Antibody Fv design against a DUF2521 family protein

The starting design is an antibody Fv that sits on its target, a DUF2521 family protein from Bacillaceae, mainly through its light-chain loops. All structures and binding effects described here are computed, and none has been measured.

Target sequence: MNVVTDLGERRRRKQWKFERSMLRALSIEDMRKDVQEQFFDQLVGQSVGKLYLVDYCLDIGIDAYLLGSEFGRFGYYGETAEQAQHRCIEEINAYIEQTTGQFKSWFTLDEVETTIQHEKSRAFILRWWNKGFAEGEKKYRLRLH

Starting design: VH: QVQLQQPGTDLVKPGASVKLSCKASGYTFTSKWMHWVKQRPGQGLEWIGNIYPKDDIINQNEKFKNKATLTVDKSSSTAYMHLSSLTSEDSAVYYCAITIYGGLYWGQGTTLTVSS VL: DIVMTQSQKFMSTSVGDRVSVTCKASQNILFFLAWYQQKPGQSPKALIYSANKRFSGVPDRFTGSGSGTDFTLTISDVQSEDLTEYFCEQDAEVPYTFGGGTKLEIK

Predicted starting complex, target first:
């Protein structure tokens, strides 16, 4: 095993431990309730794709949570969530657009409906990013002490 | 106030066709899915299909694909279900309904009797 | 097709009692479950959507619970007008399907 492979393996193991710790703090049940309330409780009628869309929202919500957790150290050093969001705004915006695009594709949304869906997607992505950010800050503090 | 007006009864002969109507009011007709449901005594409720009036998108139970045809007339805010080749098995109450949230708001139903 | 099973076709109860109507889906439908009430000679009336949310105007003695495959409609403090028929419905996948119904009767 060469030095490069050994260093890459150690980095992957540290990433695994961190992500497992973050995922232990994450309530998938709470996220599912949020998905239901934000995207489906007031949804008008489209029957195709509902189970897929719930799974999609959970997957991208987990991604947003883990992204927020990676920036938690900036919270420890005094940044607000909004300030830290600017450091990964392109990734956050991509998650928002991907989520909105899934609903638009399955439900054939007009321009007004797409705008409403975009705001719901934004709120959902930021809510879970912020939860990850807060938990990531907490774990960063614990590592230093 | 949301209303779905259906004729109360219709009597038809076997082998004929019928076009059942559902006139909607009190909401934006193009903004909600319109469903059709069959109810026979002792047989429960069967979902026939739905139609989205804005784009004429249809989802239909395969059981009814050769029996029922769903259409809308946007100018009159009326949904239609055409039933073909009627038999005694088609004697039932037929409801139209719209999706509100994750559930249905139902019309009063049309009792269809197929008899010689 | 997703089969919705209401195992009790008839249930006896008394005014003032607490009764639970059950519904089982043949596969995971998450929270895409509605409950309806139907009185004789009338069209169904929506009670519950998304497994546990009450429609506007539905009394709070009606409570929906469950997720996945097992769902329950609970009626607390049963009133005489509640002695009628209840259906569950899944709207997770086409074709939408209904349970066979449960009729509440006077004990």
């Amino acid at each position: 095993m060469n030095v490069v492979t050994d260093l890459g393996e150690r980095r992957r193991r540290k990433q695994w431990k961190f992500e497992r710790s973050m995922l232990r703090a994450l309530s998938i049940e709470d996220m599912r309730k949020d998905v239901q309330e934000q995207f489906f409780d007031q949804l008008v009628g489209q029957s195709v794709g509902k189970l897929y869309l719930v799974d999609y929202c959970l997957d991208i919500g987990i991604d947003a949570y883990l992204l927020g957790s990676e920036f938690g150290r900036f919270g420890y050093y005094g940044e607000t969530a909004e300030q830290a969001q600017h450091r990964c705004i392109e990734e956050i915006n991509a998650y928002i657009e991907q989520t909105t695009g899934q609903f638009k594709s399955w439900f054939t949304l007009d321009e007004v409906e797409t705008t409403i869906q975009h705001e719901k997607s934004r709120a959902f992505i930021l809510r879970w990013w912020n939860k990850g950010f807060a938990e990531g800050e907490k774990k960063y503090r614990l590592r230093l002490h | 106030q949301v209303q779905l007006q259906q004729p109360g009864t219709d009597l038809v002969k076997p082998g004929a066709s019928v076009k059942l109507s559902c006139k909607a009011s009190g909401y934006t007709f193009t903004s909600k899915w319109m469903h059709w449901v069959k109810q026979r005594p002792g047989q429960g409720l069967e979902w026939i299909g739905n139609i989205y009036p804005k784009d004429d998108i249809i989802n239909q139970n395969e059981k009814f694909k050769n029996k029922a045809t769903l259409t809308v007339d946007k100018s009159s805010s009326t949904a239609y279900m055409h039933l073909s080749s009627l038999t005694s098995e088609d004697s039932a109450v037929y409801y139209c309904a719209i999706t509100i949230y994750g559930g249905l708001y139902w019309g009063q139903g049309t009792t269809l009797t197929v008899s010689s | 097709d997703i089969v919705m099973t209401q195992s009790q076709k008839f249930m006896s109860t008394s005014v003032g009692d607490r009764v639970s109507v059950t519904c089982k889906a043949s596969q995971n439908i998450l929270f895409f479950l509605a409950w309806y009430q139907q009185k004789p000679g009338q069209s169904p009336k929506a009670l519950i959507y998304s497994a546990n949310k009450r429609f506007s105007g539905v009394p709070d003695r009606f409570t929906g619970s469950g997720s996945g495959t097992d769902f329950t409609l609970t009626i607390s403090d049963v009133q005489s007008e509640d002695l009628t028929e209840y259906f569950c419905e899944q709207d997770a996948e086409v074709p939408y399907t209904f349970g066979g119904g449960t009729k509440l009767e006077i004990k």

Numbering runs sequentially along each chain. Light-chain Leu30, Phe31 and Phe32 of CDR-L1 cover a helical patch formed by target Gln36, Phe40, Lys50, Leu51 and Val54. In CDR-L3, light-chain Asp91 pairs with target Lys50, while CDR-L2 meets target Gln36, Glu37 and Asp41. Heavy-chain Trp33 and Tyr101 rest on the target loop that includes Asp41 to Gln46, and heavy-chain Lys54 forms salt bridges with target Asp110 and Glu113.

Round 1. Problem: Light-chain Tyr96, in CDR-L3, grazes target Gln46, Ser47 and Lys50. Will changing tyrosine 96 to threonine let the binder engage the target more strongly? Solution: No, about as strongly, the prediction says. Thr96 makes no lasting contact, which suggests that the ring contributes little. The starting design is retained.

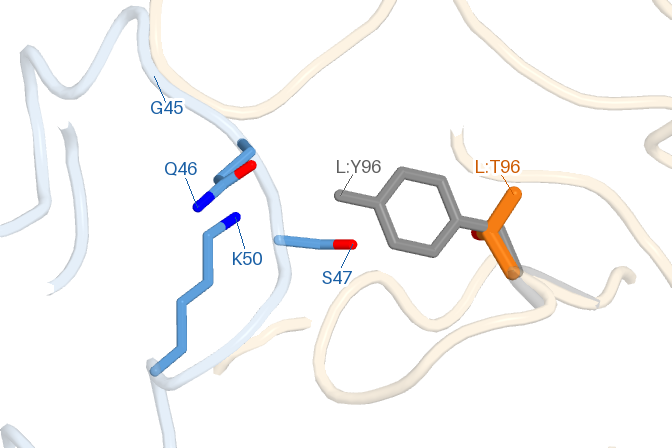
Light-chain tyrosine 96 to threonine, with the old side chain gray, the new one orange, and target Gly45, Gln46, Ser47 and Lys50 blue. Here and below, any dashes link polar atoms that lie close in one sampled model; the text goes by what most predictions agree on, which may be fewer bonds.

Round 2. Problem: Light-chain Phe31 lies against target Gln36, Phe40 and Val54. With phenylalanine 31 to asparagine, is binding tightened or loosened? Solution: Greatly loosened, by the look of the prediction, so Phe31 stays. The variant cannot be placed reliably on the target. A small polar amide is probably a poor cover for the hydrophobic surface of Phe40 and Val54.

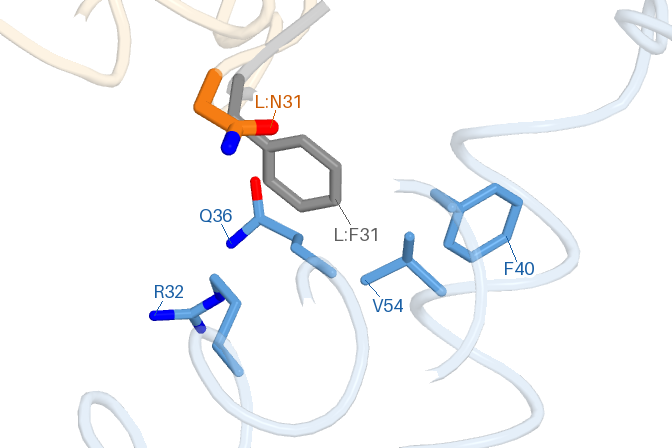
Light-chain phenylalanine 31 to asparagine, with target Arg32, Gln36, Phe40 and Val54.

Round 3. Problem: Light-chain Phe32 nestles among target Phe40, Lys50, Leu51 and Val54. Is changing phenylalanine 32 to valine deleterious to binding? Solution: Yes, it is predicted to be severely deleterious, and it is dropped. No dependable binding arrangement emerges. Valine is still hydrophobic, but its short, branched side chain presumably cannot span the space that the ring fills.

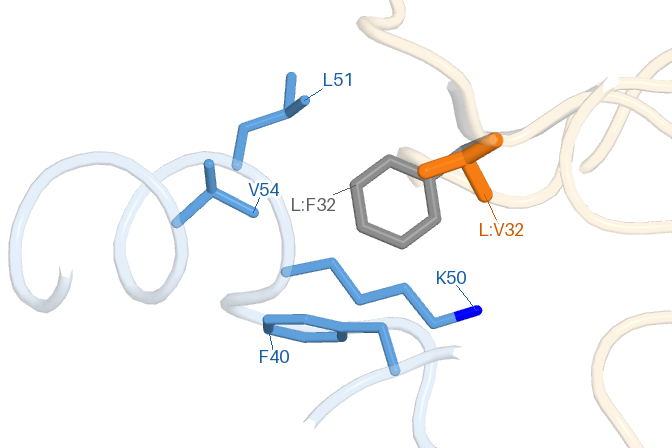
Light-chain phenylalanine 32 to valine, overlaid on the earlier design's pose, with target Phe40, Lys50, Leu51 and Val54.

Round 4. Problem: Return to light-chain Phe31, against target Gln36, Phe40 and Val54. Will changing phenylalanine 31 to tryptophan let the binder engage more strongly? Solution: Yes, more strongly as modelled, and this becomes the best design so far. Trp31 keeps those partners and also reaches target Arg32. Elsewhere, heavy-chain Trp33 loses its contact with target Gly45, light-chain Tyr49 its contact with target Asp41, and light-chain Ser50 its backbone hydrogen bond to target Gln36. The broader indole ring likely buries enough surface to outweigh these losses.

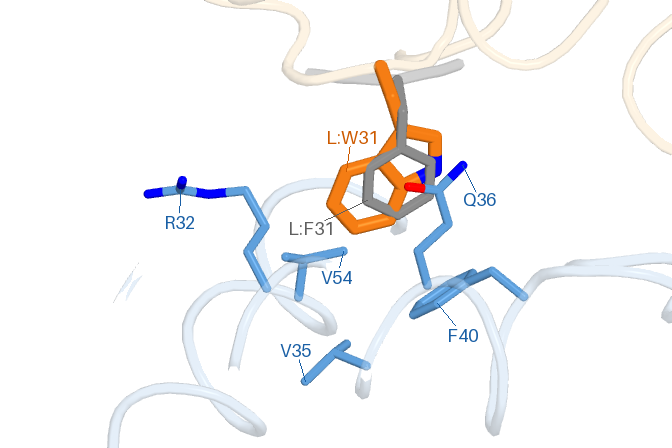
Light-chain phenylalanine 31 to tryptophan, with target Arg32, Val35, Gln36, Phe40 and Val54.

Round 5. Problem: Next door, light-chain Leu30 touches target Leu51 and Val54. With leucine 30 to tyrosine, is binding tightened or loosened? Solution: Tightened, according to the computation, and the best design so far now carries both Tyr30 and Trp31. Tyr30 holds the old contacts, extends to target Arg32, Asp55 and Leu58, and hydrogen-bonds to Asp55. Heavy-chain Trp33 regains target Gly45, while heavy-chain Tyr101 leaves target Gln42. Tyrosine seems to suit this mixed surface, offering a ring to the hydrophobic residues and a hydroxyl to the carboxylate.

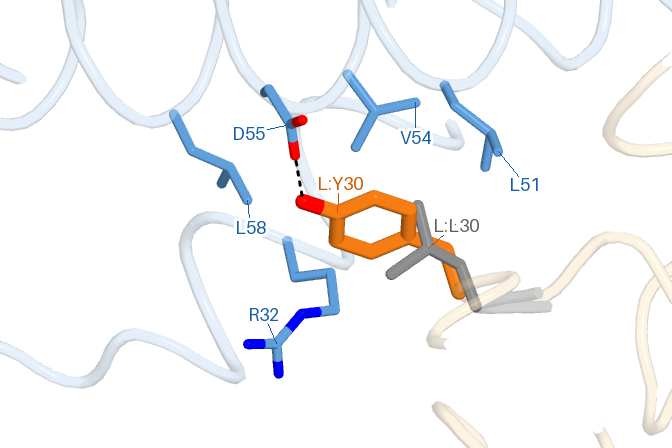
Light-chain leucine 30 to tyrosine, with target Arg32, Leu51, Val54, Asp55 and Leu58.

Round 6. Problem: Light-chain Trp31 covers target Arg32, Gln36, Phe40 and Val54. Is changing tryptophan 31 to leucine deleterious to binding? Solution: Yes, predicted binding falls far below that of the best design so far, and Trp31 stays. The variant finds no convincing position on the target. Hydrophobicity alone appears insufficient here, since leucine lacks a broad, flat face.

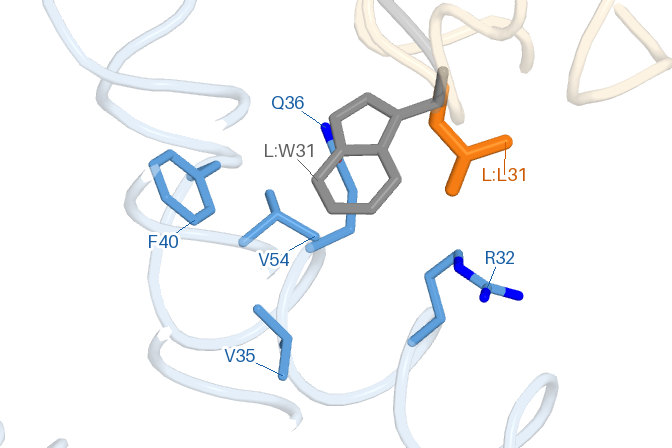
Light-chain tryptophan 31 to leucine, with target Arg32, Val35, Gln36, Phe40 and Val54.

Round 7. Problem: Light-chain Glu93, in CDR-L3, leans on target Leu51. Will changing glutamate 93 to serine let the binder engage more strongly? Solution: No, it is expected to engage about as strongly, and Glu93 is kept. Ser93 only brushes Leu51, so neither the charge nor the length of glutamate seems to matter much.

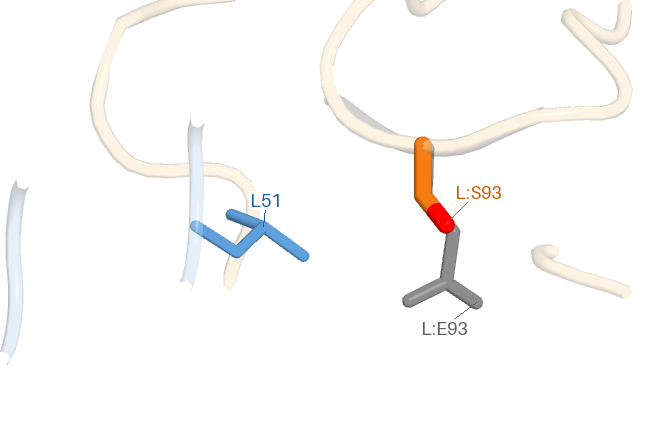
Light-chain glutamate 93 to serine, beside target Leu51.

Round 8. Problem: Light-chain Ser50, in CDR-L2, now makes only glancing contact with target Gln36. With serine 50 to threonine, is binding tightened or loosened? Solution: Much loosened in the prediction, and the change is discarded. Thr50 actually sits more fully against Gln36, so the contacts do not explain the loss. The added methyl group may crowd a tight spot.

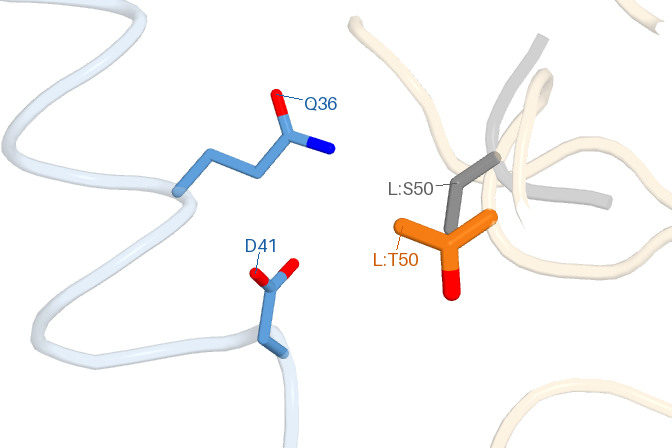
Light-chain serine 50 to threonine, with target Gln36 and Asp41.

Round 9. Problem: Take the same light-chain Ser50, just within reach of target Gln36. Is changing serine 50 to phenylalanine deleterious to binding? Solution: Yes, strongly so by computation, and serine remains. Phe50 presses against target Phe40 and Asp41. Meeting another ring might look attractive, but its bulk may disturb the surrounding fit or shield Asp41 from water.

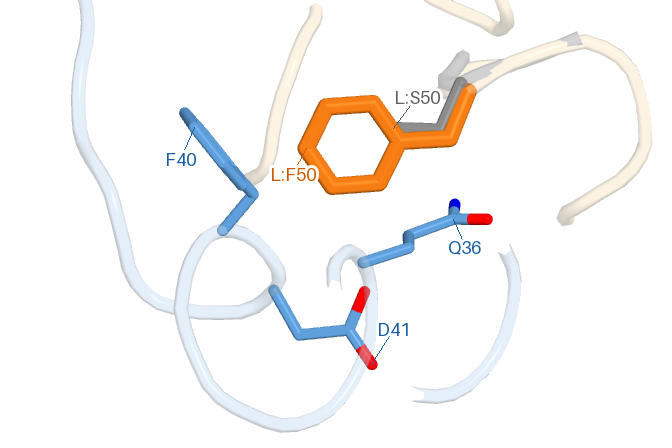
Light-chain serine 50 to phenylalanine, with target Gln36, Phe40 and Asp41.

Round 10. Problem: Light-chain Trp31 lies on target Arg32, Gln36, Phe40 and Val54. With light-chain Tyr30 in place, will changing tryptophan 31 to phenylalanine let the binder engage more strongly? Solution: No, less strongly as modelled, so Trp31 is retained. Phe31 touches the same residues, Arg32 included, and light-chain Ser50 and Asn52 gain hydrogen bonds to target Gln36. Tryptophan's advantage therefore probably lies in how much surface it covers, more than in which residues it reaches.

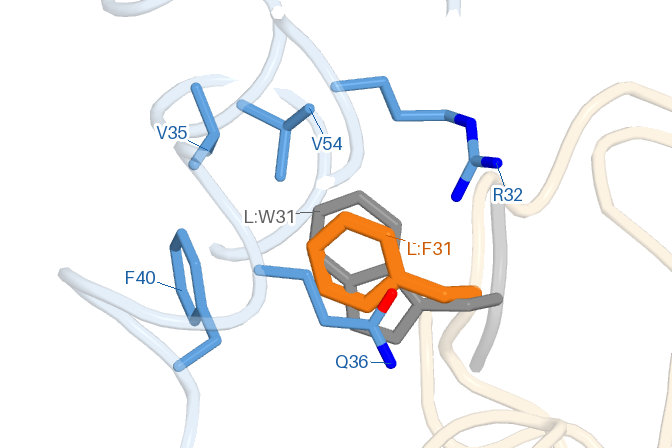
Light-chain tryptophan 31 to phenylalanine, with target Arg32, Val35, Gln36, Phe40 and Val54.

Round 11. Problem: Light-chain Ser50 skims target Gln36. With serine 50 to asparagine, is binding tightened or loosened? Solution: Loosened, by the look of the model, though less than with threonine or phenylalanine, and the change is not kept. Asn50 has only faint contact with target Gln36, Phe40 and Asp41, which offers no clear cause. Each of these replacements is larger than serine, consistent with limited room.

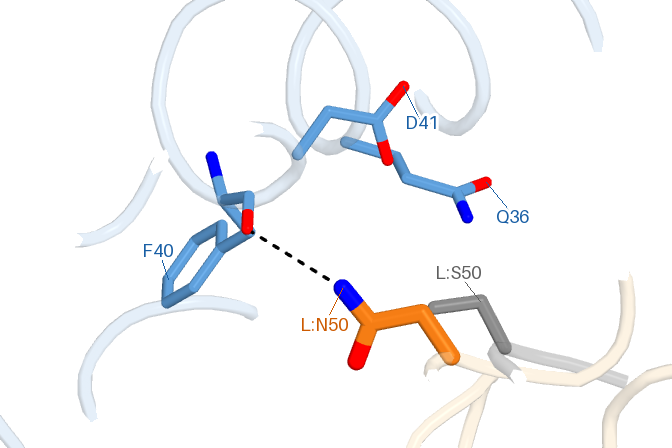
Light-chain serine 50 to asparagine, with target Gln36, Phe40 and Asp41.

Round 12. Problem: Consider again light-chain Trp31, spread over target Arg32, Gln36, Phe40 and Val54. Is changing tryptophan 31 to tyrosine deleterious to binding? Solution: Yes, the predicted loss is large, and Trp31 stays. The binder shifts, and Tyr31 hydrogen-bonds to target Glu29, keeping Arg32 and Gln36 but leaving Phe40 and Val54. Since phenylalanine costs less, the likely culprit is the hydroxyl, which may draw the ring off the hydrophobic patch toward a polar partner.

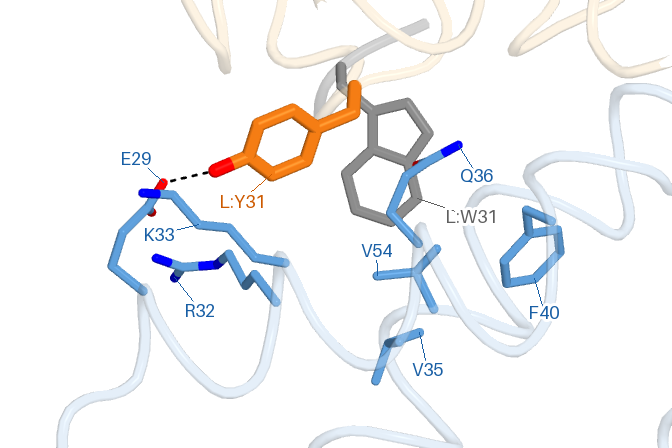
Light-chain tryptophan 31 to tyrosine, with target residues including Glu29, Arg32, Gln36, Phe40 and Val54.

Round 13. Problem: In the best design so far, light-chain Tyr96 hydrogen-bonds to the backbone of target Ser47. Will changing tyrosine 96 to glycine let the binder engage more strongly? Solution: No, far less strongly in the prediction, and the change is dropped. Gly96 has no stable contact, the binder moves, and light-chain Tyr30 loses target Leu58. Threonine is tolerated here in round 1, so the trouble may be that glycine makes the loop too flexible.

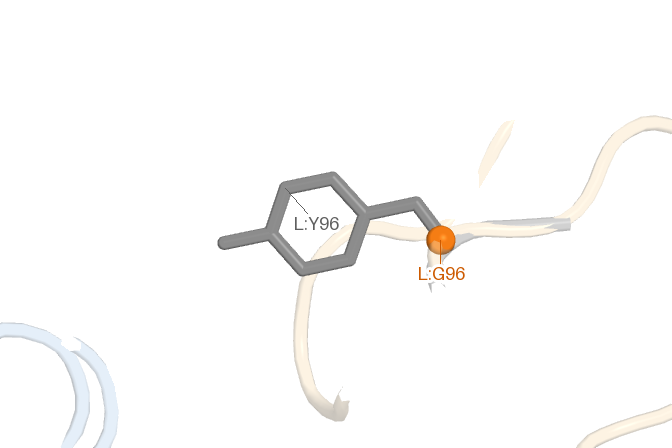
Light-chain tyrosine 96 to glycine, with the old binder overlaid on the new pose and no target residue near enough to draw.

Round 14. Problem: Light-chain Tyr96 still bonds to the backbone of target Ser47. With tyrosine 96 to leucine, is binding tightened or loosened? Solution: Seemingly neither, as computed, and Tyr96 is kept. Leu96 makes no persistent contact, while light-chain Lys53 comes to rest on target Asp41. The hydrogen bond to Ser47 appears dispensable.

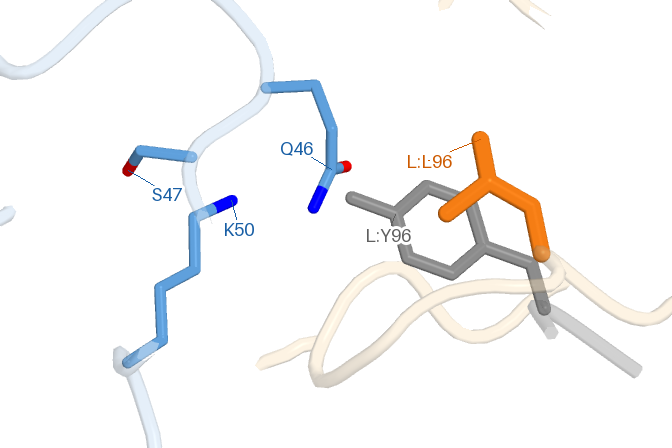
Light-chain tyrosine 96 to leucine, with target Gln46, Ser47 and Lys50.

Round 15. Problem: Light-chain Phe32 touches positively charged target Lys50 as well as Phe40, Leu51 and Val54. Is changing phenylalanine 32 to aspartate deleterious to binding? Solution: Yes, it is predicted to be highly deleterious, and Phe32 remains. No trustworthy complex forms in the model. Any attraction to Lys50 is probably outweighed by losing the ring and placing a charge among hydrophobic side chains.

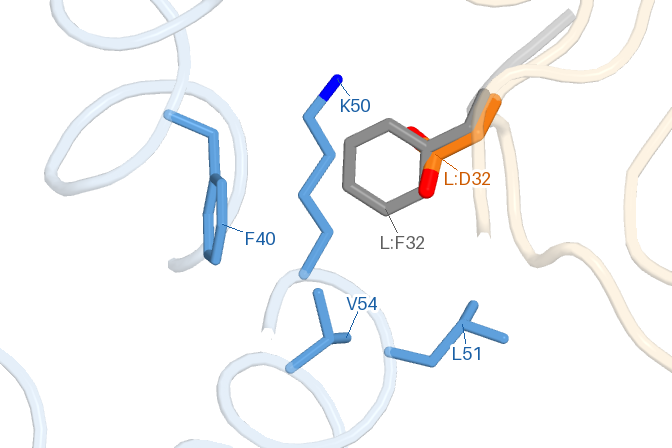
Light-chain phenylalanine 32 to aspartate, overlaid on the earlier design's pose, with target Phe40, Lys50, Leu51 and Val54.

Round 16. Problem: Light-chain Asp91 holds target Lys50 through a salt bridge and a backbone hydrogen bond. Will changing aspartate 91 to proline let the binder engage more strongly? Solution: No, modelled binding is far weaker, and Asp91 stays. The binder's placement becomes uncertain. Proline removes the charge and may also distort the loop, and this change cannot separate the two effects.

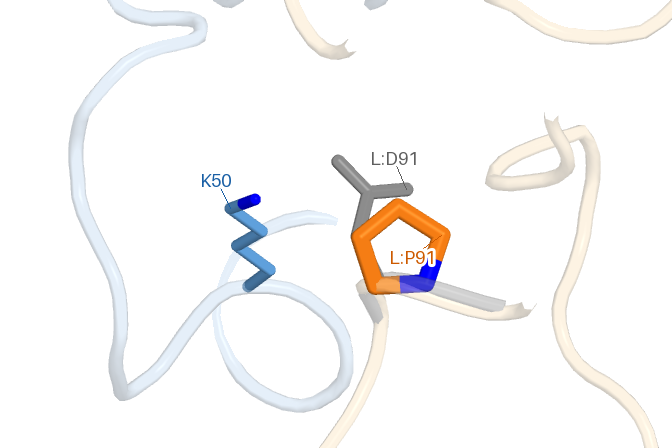
Light-chain aspartate 91 to proline, overlaid on the earlier design's pose, with target Lys50.

Round 17. Problem: Light-chain Tyr96 reaches the backbone of target Ser47 with a hydrogen bond. With tyrosine 96 to serine, is binding tightened or loosened? Solution: Seemingly neither, in the prediction, so the best design so far stands. Ser96 has no consistent contact with the target. Even a small side chain seems sufficient, which supports the idea that glycine's penalty comes from loop flexibility.

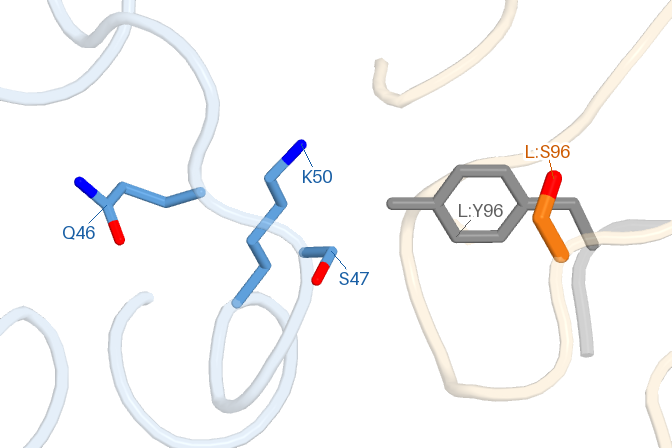
Light-chain tyrosine 96 to serine, with target Gln46, Ser47 and Lys50.

The best design overall carries two light-chain changes, leucine 30 to tyrosine and phenylalanine 31 to tryptophan. It is predicted to bind far better than the starting design, with moderate confidence in the modelled interface.

Final design: VH: QVQLQQPGTDLVKPGASVKLSCKASGYTFTSKWMHWVKQRPGQGLEWIGNIYPKDDIINQNEKFKNKATLTVDKSSSTAYMHLSSLTSEDSAVYYCAITIYGGLYWGQGTTLTVSS VL: DIVMTQSQKFMSTSVGDRVSVTCKASQNIYWFLAWYQQKPGQSPKALIYSANKRFSGVPDRFTGSGSGTDFTLTISDVQSEDLTEYFCEQDAEVPYTFGGGTKLEIK

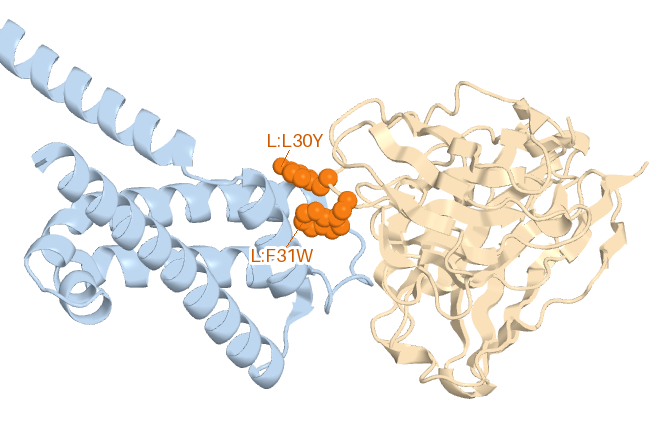
The whole final complex, with the target pale blue, the binder pale orange, and the changed side chains, light-chain Tyr30 and Trp31, as orange spheres.

What, then, does this target want from a binder? The predictions favor a run of aromatic side chains in CDR-L1 over target Phe40, Leu51 and Val54. Of the residues tried, light-chain position 30 does best with tyrosine, which also bonds to target Asp55, position 31 with the broad ring of tryptophan, and position 32 with phenylalanine. They also favor keeping light-chain Asp91 opposite target Lys50, although proline is its only tested replacement, and a small serine at light-chain position 50. Heavy-chain Trp33 and Asn50 meet the target loop at Gly45 and Ser47, but their importance is untested.

Light-chain position 93 tolerates serine, and position 96 tolerates threonine, leucine or serine, all without predicted gain. On the same chain, the predictions argue against smaller side chains at 31, especially asparagine, leucine and tyrosine, and against valine or aspartate at 32, added bulk at 50, proline at 91 and glycine at 96.